# Editing a nanobody against toxin Doc

The target is toxin Doc from the Terrabacteria group: MIYYPDLDITLKIYRKVINETGGSYGIRDLGLLEAALARPRATFDGNDLYPTLFAKAAVLAESIAKNHPFIDGNKRMAVVLASIFLERNGYRCSAMQKEWVKFGVELAESKLDLNKIIQWFHLHCQPL

The starting nanobody, numbered sequentially along its chain: EVQLVESGGGLVQAGGSLRLSCVASGIIISTSMMAWYRQPPGNERDWVATIERSTTYYADSVKGRFTVSRDNAKNTLYLQMNSLEPEDTATYYCWDDRNKIWGQGTLVTVSS

Computed backbone of the complex, before any changes:
């Protein structure tokens, strides 16, 4: 079974991210946050639109980074939440800090299509 | 009873080609995300390629040279490796994400 973070867990993670790394805590658009959390489970004609764990992680990261559901910390949350999603589903994610920062910026600037986001997670997350 | 078995590795000259096979038994791979990883001697395991349904993804270092595919009737995953370079020397492993299992690995050595 695939673990999916719910709103409550997501907000606990967000509180920790803001507390540890700075910025203003707040939700800018709850509807966009709920949509981002639901997107990995999206279906069409009864089939998953994002069938792999890595495609699911990618759309989660993309939605948060691009749609800015939080007041602050959208780049950080995009990377952190997608990484936790993969780690709760049997992967270990690691990268040098400069690589994490570069990825967050590229996501926010819309410089990565979905396949490139998927490739990034494949590169930095390996099966346990 | 459930296993993945790689084969097709060996010694090849730079510029050459090899085709690796990963035969699954006790499980059906047609609905799984399947991947190839490699571990160069003395180094960490690196991601090589992934296939899910008909969609494929490749590490930049192999893109254009390697092709992942599968034959669902034979329950077999393939990695076609062309234009091999000494840096491709590694033990190659297949991974089945649905069942969380690794193959035993097959050694590829590319000499200059």
């Amino acid at each position: 079974m695939i673990y999916y973070p719910d709103l409550d867990i997501t907000l606990k993670i967000y509180r920790k991210v803001i507390n540890e790394t700075g910025g203003s805590y707040g939700i800018r658009d709850l509807g966009l946050l709920e949509a981002a959390l639901a997107r990995p489970r999206a279906t069409f004609d009864g089939n998953d639109l994002y069938p792999t764990l890595f495609a699911k992680a990618a759309v989660l990261a993309e939605s948060i980074a691009k749609n800015h559901p939080f007041i602050d910390g959208n780049k950080r949350m995009a990377v952190v939440l997608a990484s936790i999603f993969l780690e709760r589903n049997g992967y270990r994610c690691s990268a040098m800090q400069k690589e994490w920062v570069k990825f967050g910026v590229e996501l926010a600037e819309s410089k990565l299509d979905l396949n490139k986001i998927i490739q990034w997670f494949h590169l930095h997350c390996q099966p346990l | 009873e459930v296993q993945l078995v790689e084969s097709g590795g060996g010694l090849v000259q730079a510029g050459g080609s090899l085709r690796l096979s990963c035969v699954a038994s006790g499980i059906i791979i047609s609905t799984s995300m399947m991947a190839w990883y490699r571990q160069p001697p003395g180094n960490e395991r690196d991601w090589v390629a992934t296939i899910e349904r008909s969609t494929t993804y490749y590490a930049d270092s192999v893109k254009g040279r390697f092709t992942v595919s599968r034959d669902n009737a034979k329950n077999t995953l393939y990695l076609q490796m062309n234009s091999l370079e000494p840096e491709d020397t590694a033990t190659y492993y297949c991974w089945d994400d649905r069942n969380k299992i690794w193959g035993q690995g097959t050694l590829v050595t590319v000499s200059s």

Every structure and binding change here is a computational prediction, and none has been observed experimentally.

## 1. R53K

In the starting design, our first reference, binder R53 in CDR2 rests against the target's loop residue P51. How does R53K alter the interaction?

The predicted interaction is essentially unaltered, so the reference stays. Lysine keeps the positive charge but makes no lasting contact, which suggests that arginine's contact with P51 contributes little.

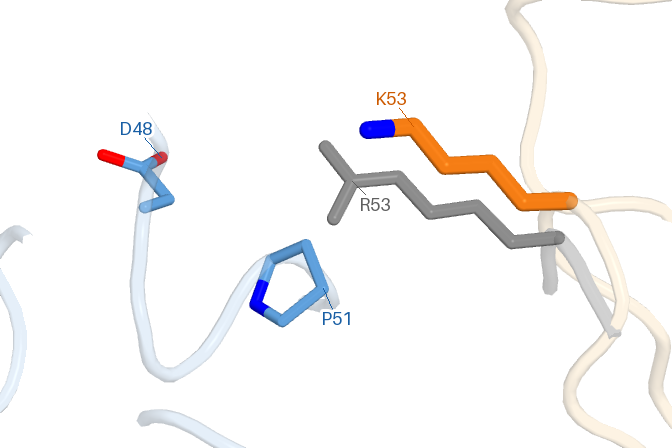
R53K near target D48 and P51, with the old side chain in gray, the new one in orange and target residues in blue. The close-ups each come from a single predicted structure, whose polar contacts are dashed; a bond that most other predictions lack is treated as absent in the text.

## 2. D97H

Binder D97 in CDR3 lies against the target's strand residue Y91 and hydrogen-bonds to it. Does D97H gain or lose affinity?

It loses a great deal of predicted affinity and is set aside. The model cannot place this variant reliably. Aspartate's compact carboxylate is a good acceptor for a tyrosine hydroxyl, and a larger, mostly neutral ring may suit the spot less well.

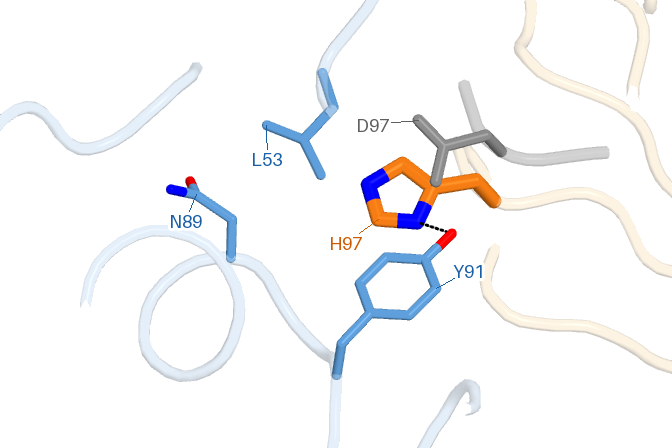
D97H beside target L53, N89 and Y91.

## 3. Y57W

Binder Y57 in CDR2 leans on N115 and I118 in a target helix. Would swapping in Y57W be an upgrade?

Yes, it is a predicted upgrade, and this variant becomes the reference. Tryptophan keeps both contacts, extends to target Q119 and H122, and hydrogen-bonds to the backbone of N115. Its double ring probably helps by covering more of the helix while also offering an NH donor.

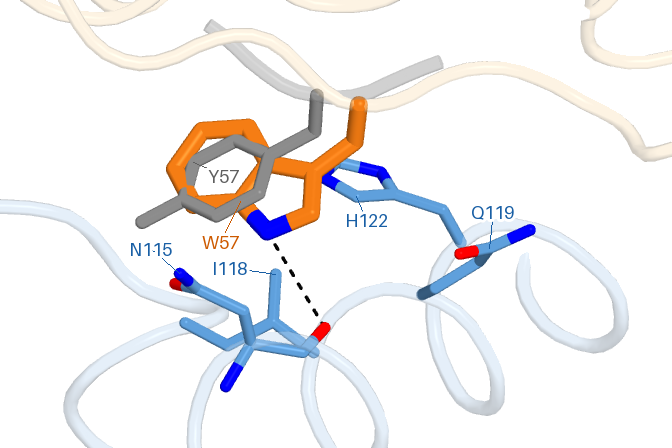
Y57W against target N115, I118, Q119 and H122.

## 4. K100D

Binder K100 in CDR3 hydrogen-bonds to the backbone of target N89. Is the K100D variant going to bind worse?

Yes, far worse by prediction, so lysine stays. No dependable bound arrangement emerges. Lysine's long, positive side chain can donate a hydrogen bond to a backbone carbonyl, whereas aspartate is short, negative and unable to donate, which likely explains the loss.

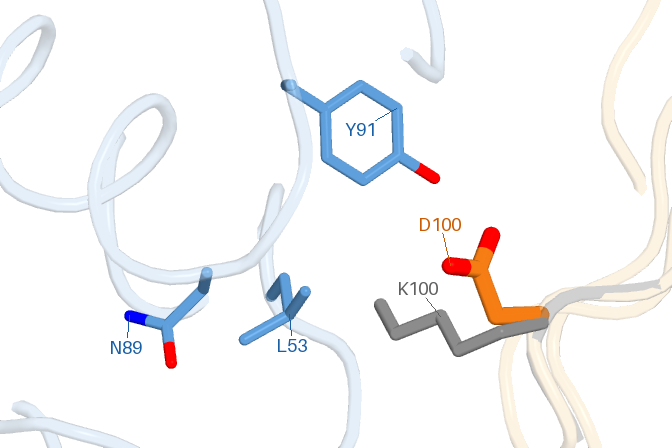
K100D, laid onto the earlier design's pose, near target L53, N89 and Y91.

## 5. D97W

Binder D97 makes its hydrogen bond and close contact with target Y91. What does D97W do to the interaction?

The computed interaction is greatly diminished, and the edit is dropped. The model finds no convincing placement. Tryptophan removes the carboxylate and adds considerable bulk, and either change could upset the fit against Y91.

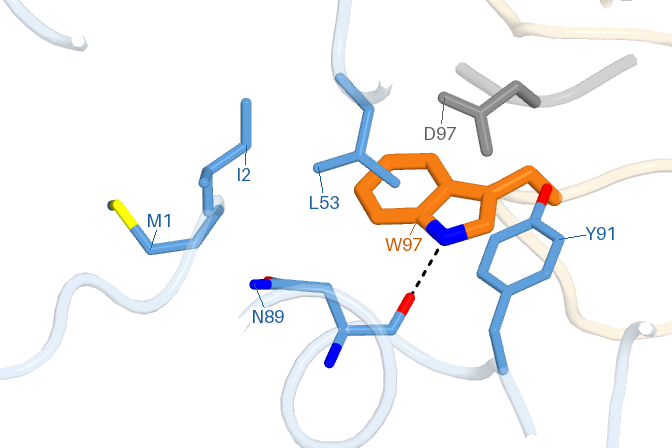
D97W among target M1, I2, L53, N89 and Y91.

## 6. T50I and R53V

In CDR2, binder T50 touches the target's helix residue H122, and binder R53 starts out against target P51. Does combining T50I with R53V gain or lose affinity?

The pair loses predicted affinity heavily, and neither edit is kept. I50 still meets H122, while V53 has no stable partner. Elsewhere, binder M33 loses target T52, binder W47 loses target Q119, and binder R45 loses its backbone hydrogen bond to target Q126. New hydrogen bonds, from binder D46 to target Q126 and binder E52 to target T52, do not compensate. The interface seems to shift, but this variant alone cannot tell us which edit is responsible.

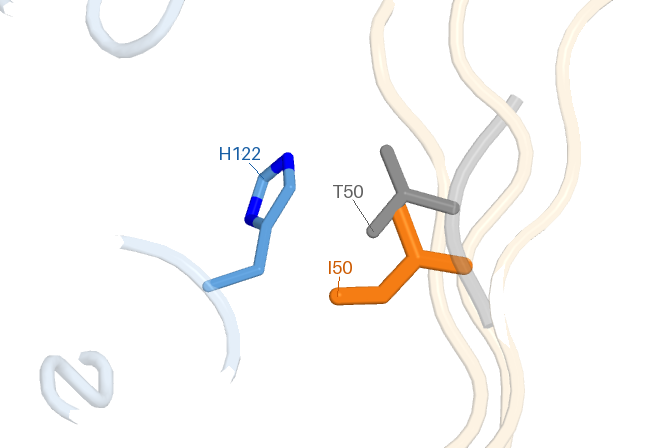
T50I next to target H122.

## 7. E52P

Binder E52 in CDR2 sits against the target's loop residue T52. Suppose someone swaps in E52P: is that an upgrade?

No, it is a large predicted downgrade, and the reference stands. The bound position becomes uncertain. Proline restricts the backbone and removes its NH, so it may distort CDR2 and displace neighboring residues that touch the target.

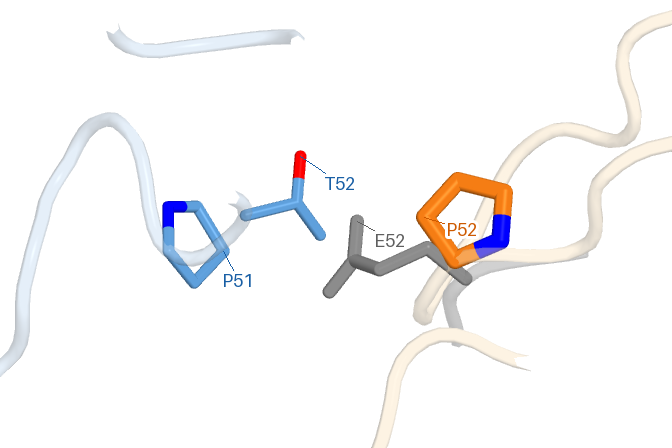
E52P, laid onto the earlier design's pose, by target P51 and T52.

## 8. D97R

Binder D97 presents a short, acidic side chain to target Y91. Will the D97R variant bind worse?

Yes, it is expected to bind far worse, so aspartate remains. The model again fails to settle on a complex. Arginine reverses the charge and is much longer, adding to the impression that this position prefers something small and acidic.

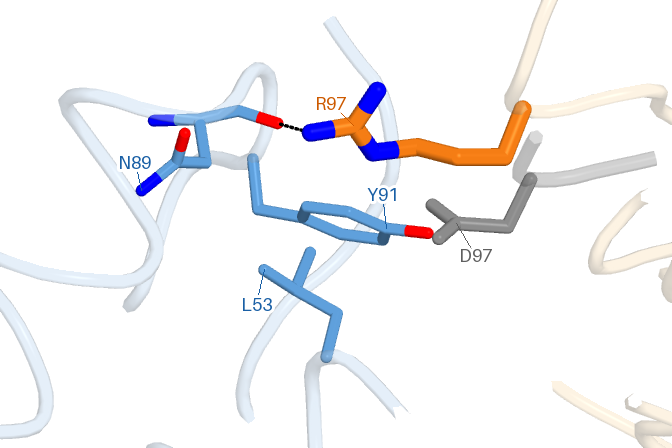
D97R near target L53, N89 and Y91.

## 9. A59E

Binder A59 in CDR2 only grazes target Q119. How does A59E change the interaction?

It leaves the modelled interaction about the same and is not carried forward. Glutamate also just brushes Q119, and binder W57 loses its close fit against target N115 without evident cost. Position 59 probably lies at the rim, where a charged side chain can stay in water.

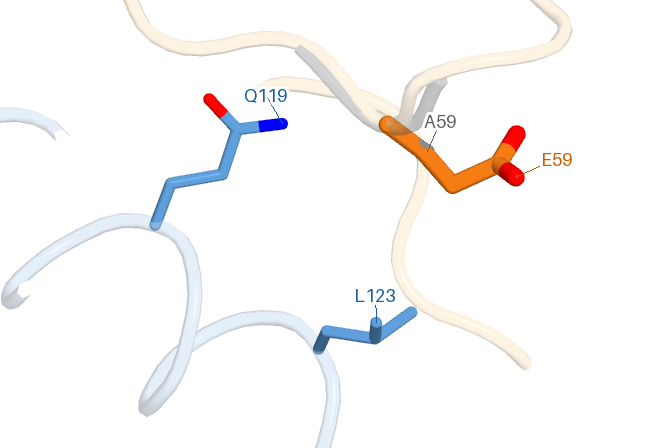
A59E near target Q119 and L123.

## 10. T55S

Binder T55 in CDR2 makes only marginal contact with target N115. Does T55S gain or lose affinity?

Neither: predicted affinity is roughly conserved, and the reference is unchanged. Serine has no persistent target contact. At target T52, binder E52 gains a hydrogen bond while binder M33 loses touch. Threonine's extra methyl group appears to matter little here.

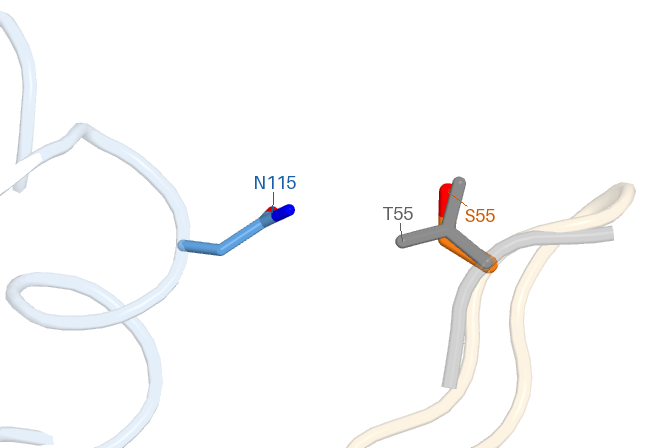
T55S near target N115.

## 11. T50D

Binder T50 lies against target H122, which binder M33, W47 and W57 also touch. Would T50D be an upgrade?

No, the model predicts a severe downgrade, so threonine stays. It gives no trustworthy arrangement for the complex. Although aspartate can pair with histidine, these surroundings are crowded and largely nonpolar, and stripping water from a charge there is probably costly.

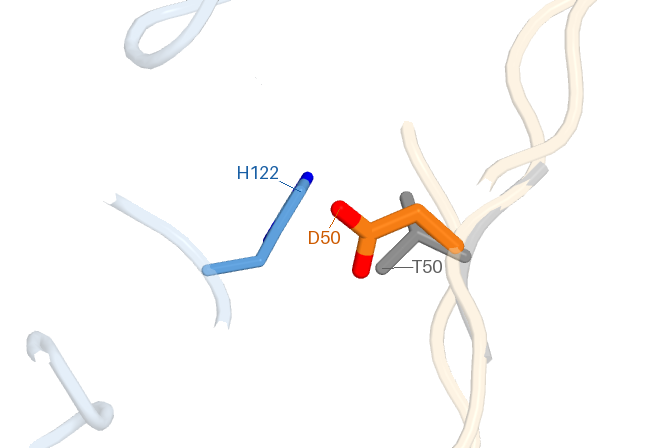
T50D, laid onto the earlier design's pose, beside target H122.

## 12. R53D and D97P

Binder R53 starts out touching target P51, and binder D97 hydrogen-bonds to target Y91. Is a variant with both R53D and D97P going to bind worse?

Yes, predicted binding is far worse, and both edits are discarded. The binder cannot be positioned with confidence. One edit reverses a charge in CDR2, while the other removes the carboxylate facing Y91 and constrains CDR3. The earlier results make position 97 a suspect, but the two effects cannot be separated.

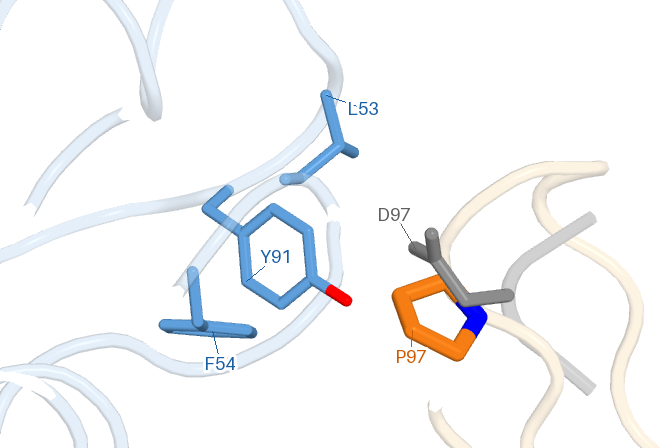
D97P near target L53, F54 and Y91.

## 13. D97H with W57 present

The reference now carries W57, and its D97 still hydrogen-bonds to target Y91. How does D97H alter the interaction in this setting?

The predicted interaction is diminished, though less drastically than in variant 2, and the edit is rejected. This time the model does place the binder. H97 touches target F54 and Y91 and hydrogen-bonds to Y91, while binder M33 loses contact with target H122. A hydrogen bond alone is apparently not enough, and aspartate's size or charge may matter too.

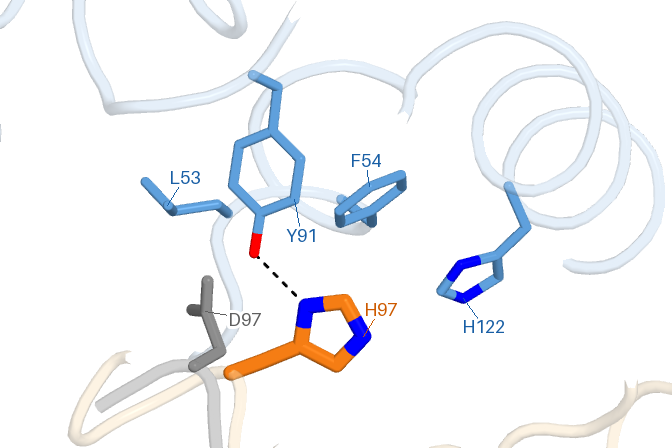
D97H with target L53, F54, Y91 and H122.

## 14. W57S and D97I

Binder W57 spans target N115, I118, Q119 and H122, while binder D97 engages target Y91. Does pairing W57S with D97I gain or lose affinity?

Computed affinity falls sharply, and the reference holds. No reliable complex is found. Serine is too small to cover the helix as tryptophan does, and isoleucine's side chain cannot hydrogen-bond to Y91. Either or both could account for the loss.

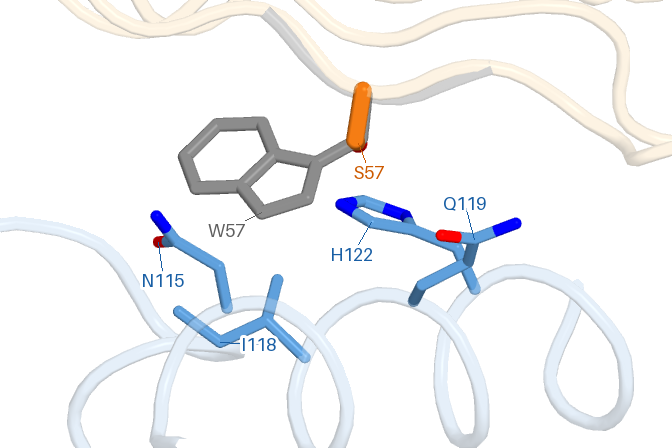
W57S, laid onto the earlier design's pose, facing target N115, I118, Q119 and H122.

## 15. T50I

Binder T50 nestles against target H122. Suppose someone makes T50I with R53 left in place: is that an upgrade?

No, it is a major predicted downgrade and is not kept. The binder's placement is uncertain. T50I is therefore damaging by itself and could explain variant 6. Since both isoleucine and aspartate fare badly, the site seems to need threonine's particular mix of small size, a hydroxyl and no charge.

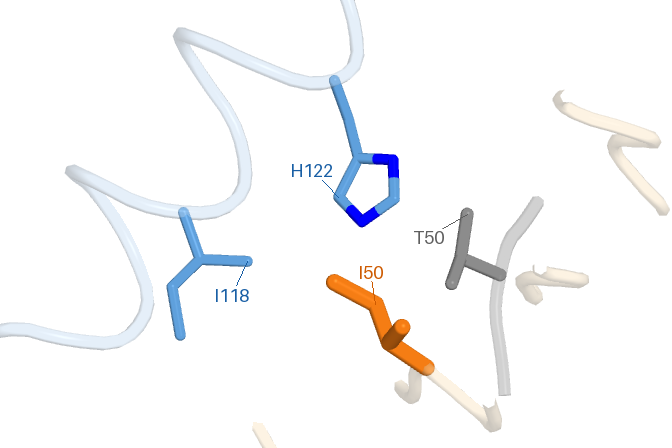
T50I near target I118 and H122.

## 16. E52V

Binder E52 rests against target T52. Is the E52V variant going to bind worse?

No, it is predicted to bind better and becomes the reference, carrying W57 and V52. Valine touches the same target residue, so the contacts alone do not explain the gain. A nonpolar side chain may sit against threonine's methyl group more comfortably than a charged one, and valine avoids proline's backbone restriction.

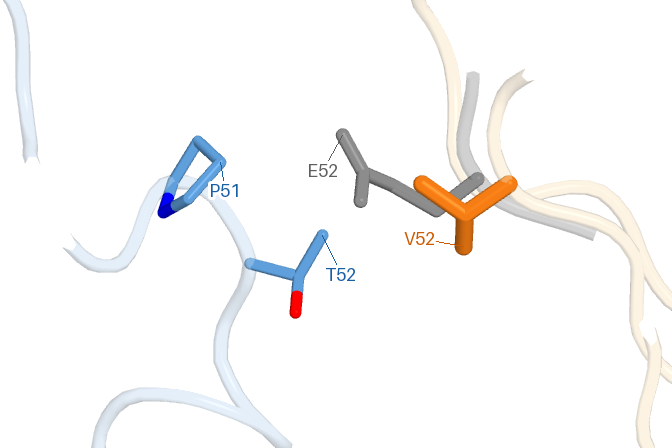
E52V beside target P51 and T52.

## 17. K100H

Binder K100 reaches the backbone of target N89 with a hydrogen bond. What does K100H do to the interaction?

The modelled interaction is much diminished, so lysine is retained. Histidine loses the hydrogen bond and only skims N89. Like aspartate, it is shorter than lysine and lacks a dependable positive charge, suggesting that this contact needs reach and a charged donor.

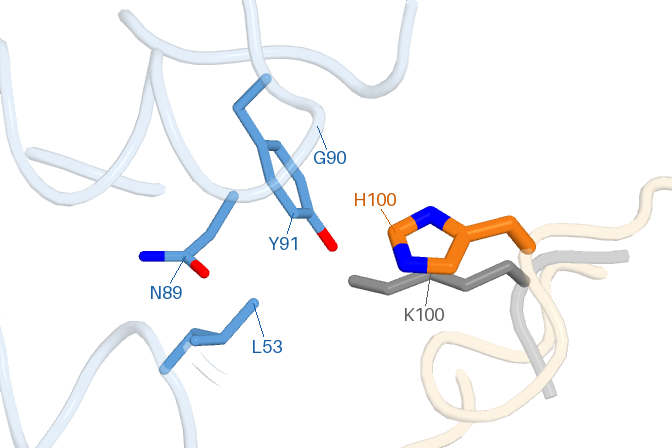
K100H near target L53, N89, G90 and Y91.

## 18. V52F and A59V

Binder V52 touches target T52, and binder A59 lightly brushes target Q119. Does combining V52F with A59V gain or lose affinity?

It gains predicted affinity, and both edits enter the reference. F52 lies against target P51 as well as T52, while V59 makes only a glancing contact with target L123. Aromatic rings often stack well against proline, so F52 is a plausible contributor, but neither edit is tested alone and the credit remains unassigned.

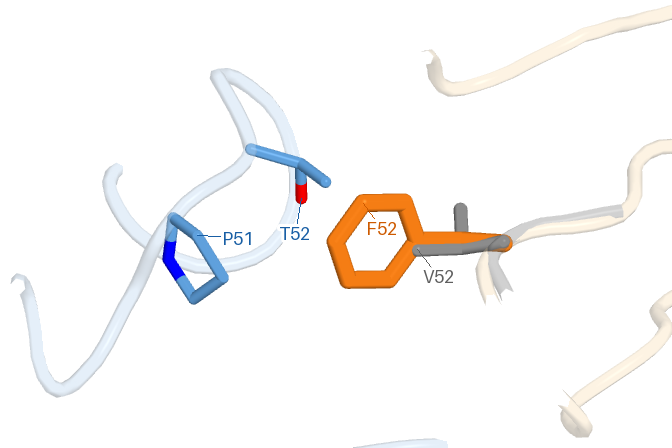
V52F against target P51 and T52.

## The resulting design

The best design overall is variant 18: EVQLVESGGGLVQAGGSLRLSCVASGIIISTSMMAWYRQPPGNERDWVATIFRSTTWYVDSVKGRFTVSRDNAKNTLYLQMNSLEPEDTATYYCWDDRNKIWGQGTLVTVSS

It differs from the start by E52F, Y57W and A59V. Its predicted binding is far better than the starting design's, and the model is confident in its interface.

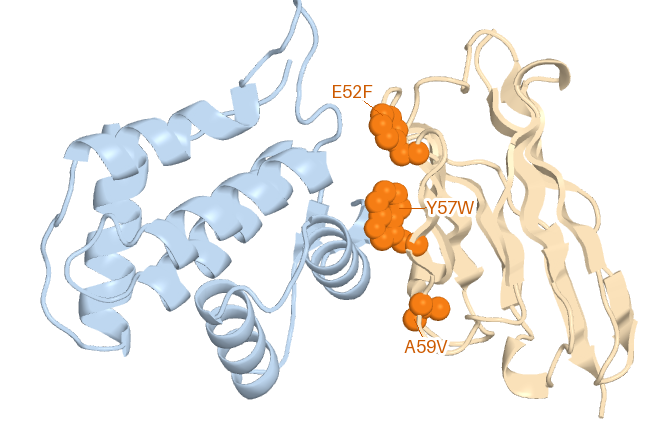
The whole final complex, with the target in pale blue, the binder in pale orange and the side chains changed by E52F, Y57W and A59V as orange spheres.

## What this target wants from a binder

The predictions favor broad, uncharged side chains in two places. Tryptophan at binder position 57 covers the target helix from N115 to H122 and hydrogen-bonds to its backbone. At binder position 52, a nonpolar residue suits the target's P51–T52 loop: valine helps by itself, and phenylalanine appears in the best design.

They also favor keeping three polar binder residues: small, neutral T50 against target H122, short, acidic D97 at target Y91, and long, positive K100 at the backbone of target N89. Every variant that replaces one of these has weaker predicted binding.

The rest of the modelled interface is mostly aromatic and is never edited, so its preferences are untested. Binder Y37, W95 and W102 gather around target P127, with W95 also hydrogen-bonding to target Y91. Binder W47 and Y58 meet target Q119, and binder M33 bridges target T52, F54 and H122.

Binder positions 53, 55 and 59 seem more forgiving, at least toward R53K, T55S and A59E. The predictions argue against proline at binder position 52, added bulk or negative charge at 50, larger or positive side chains at 97, and shorter ones lacking lysine's charge at 100.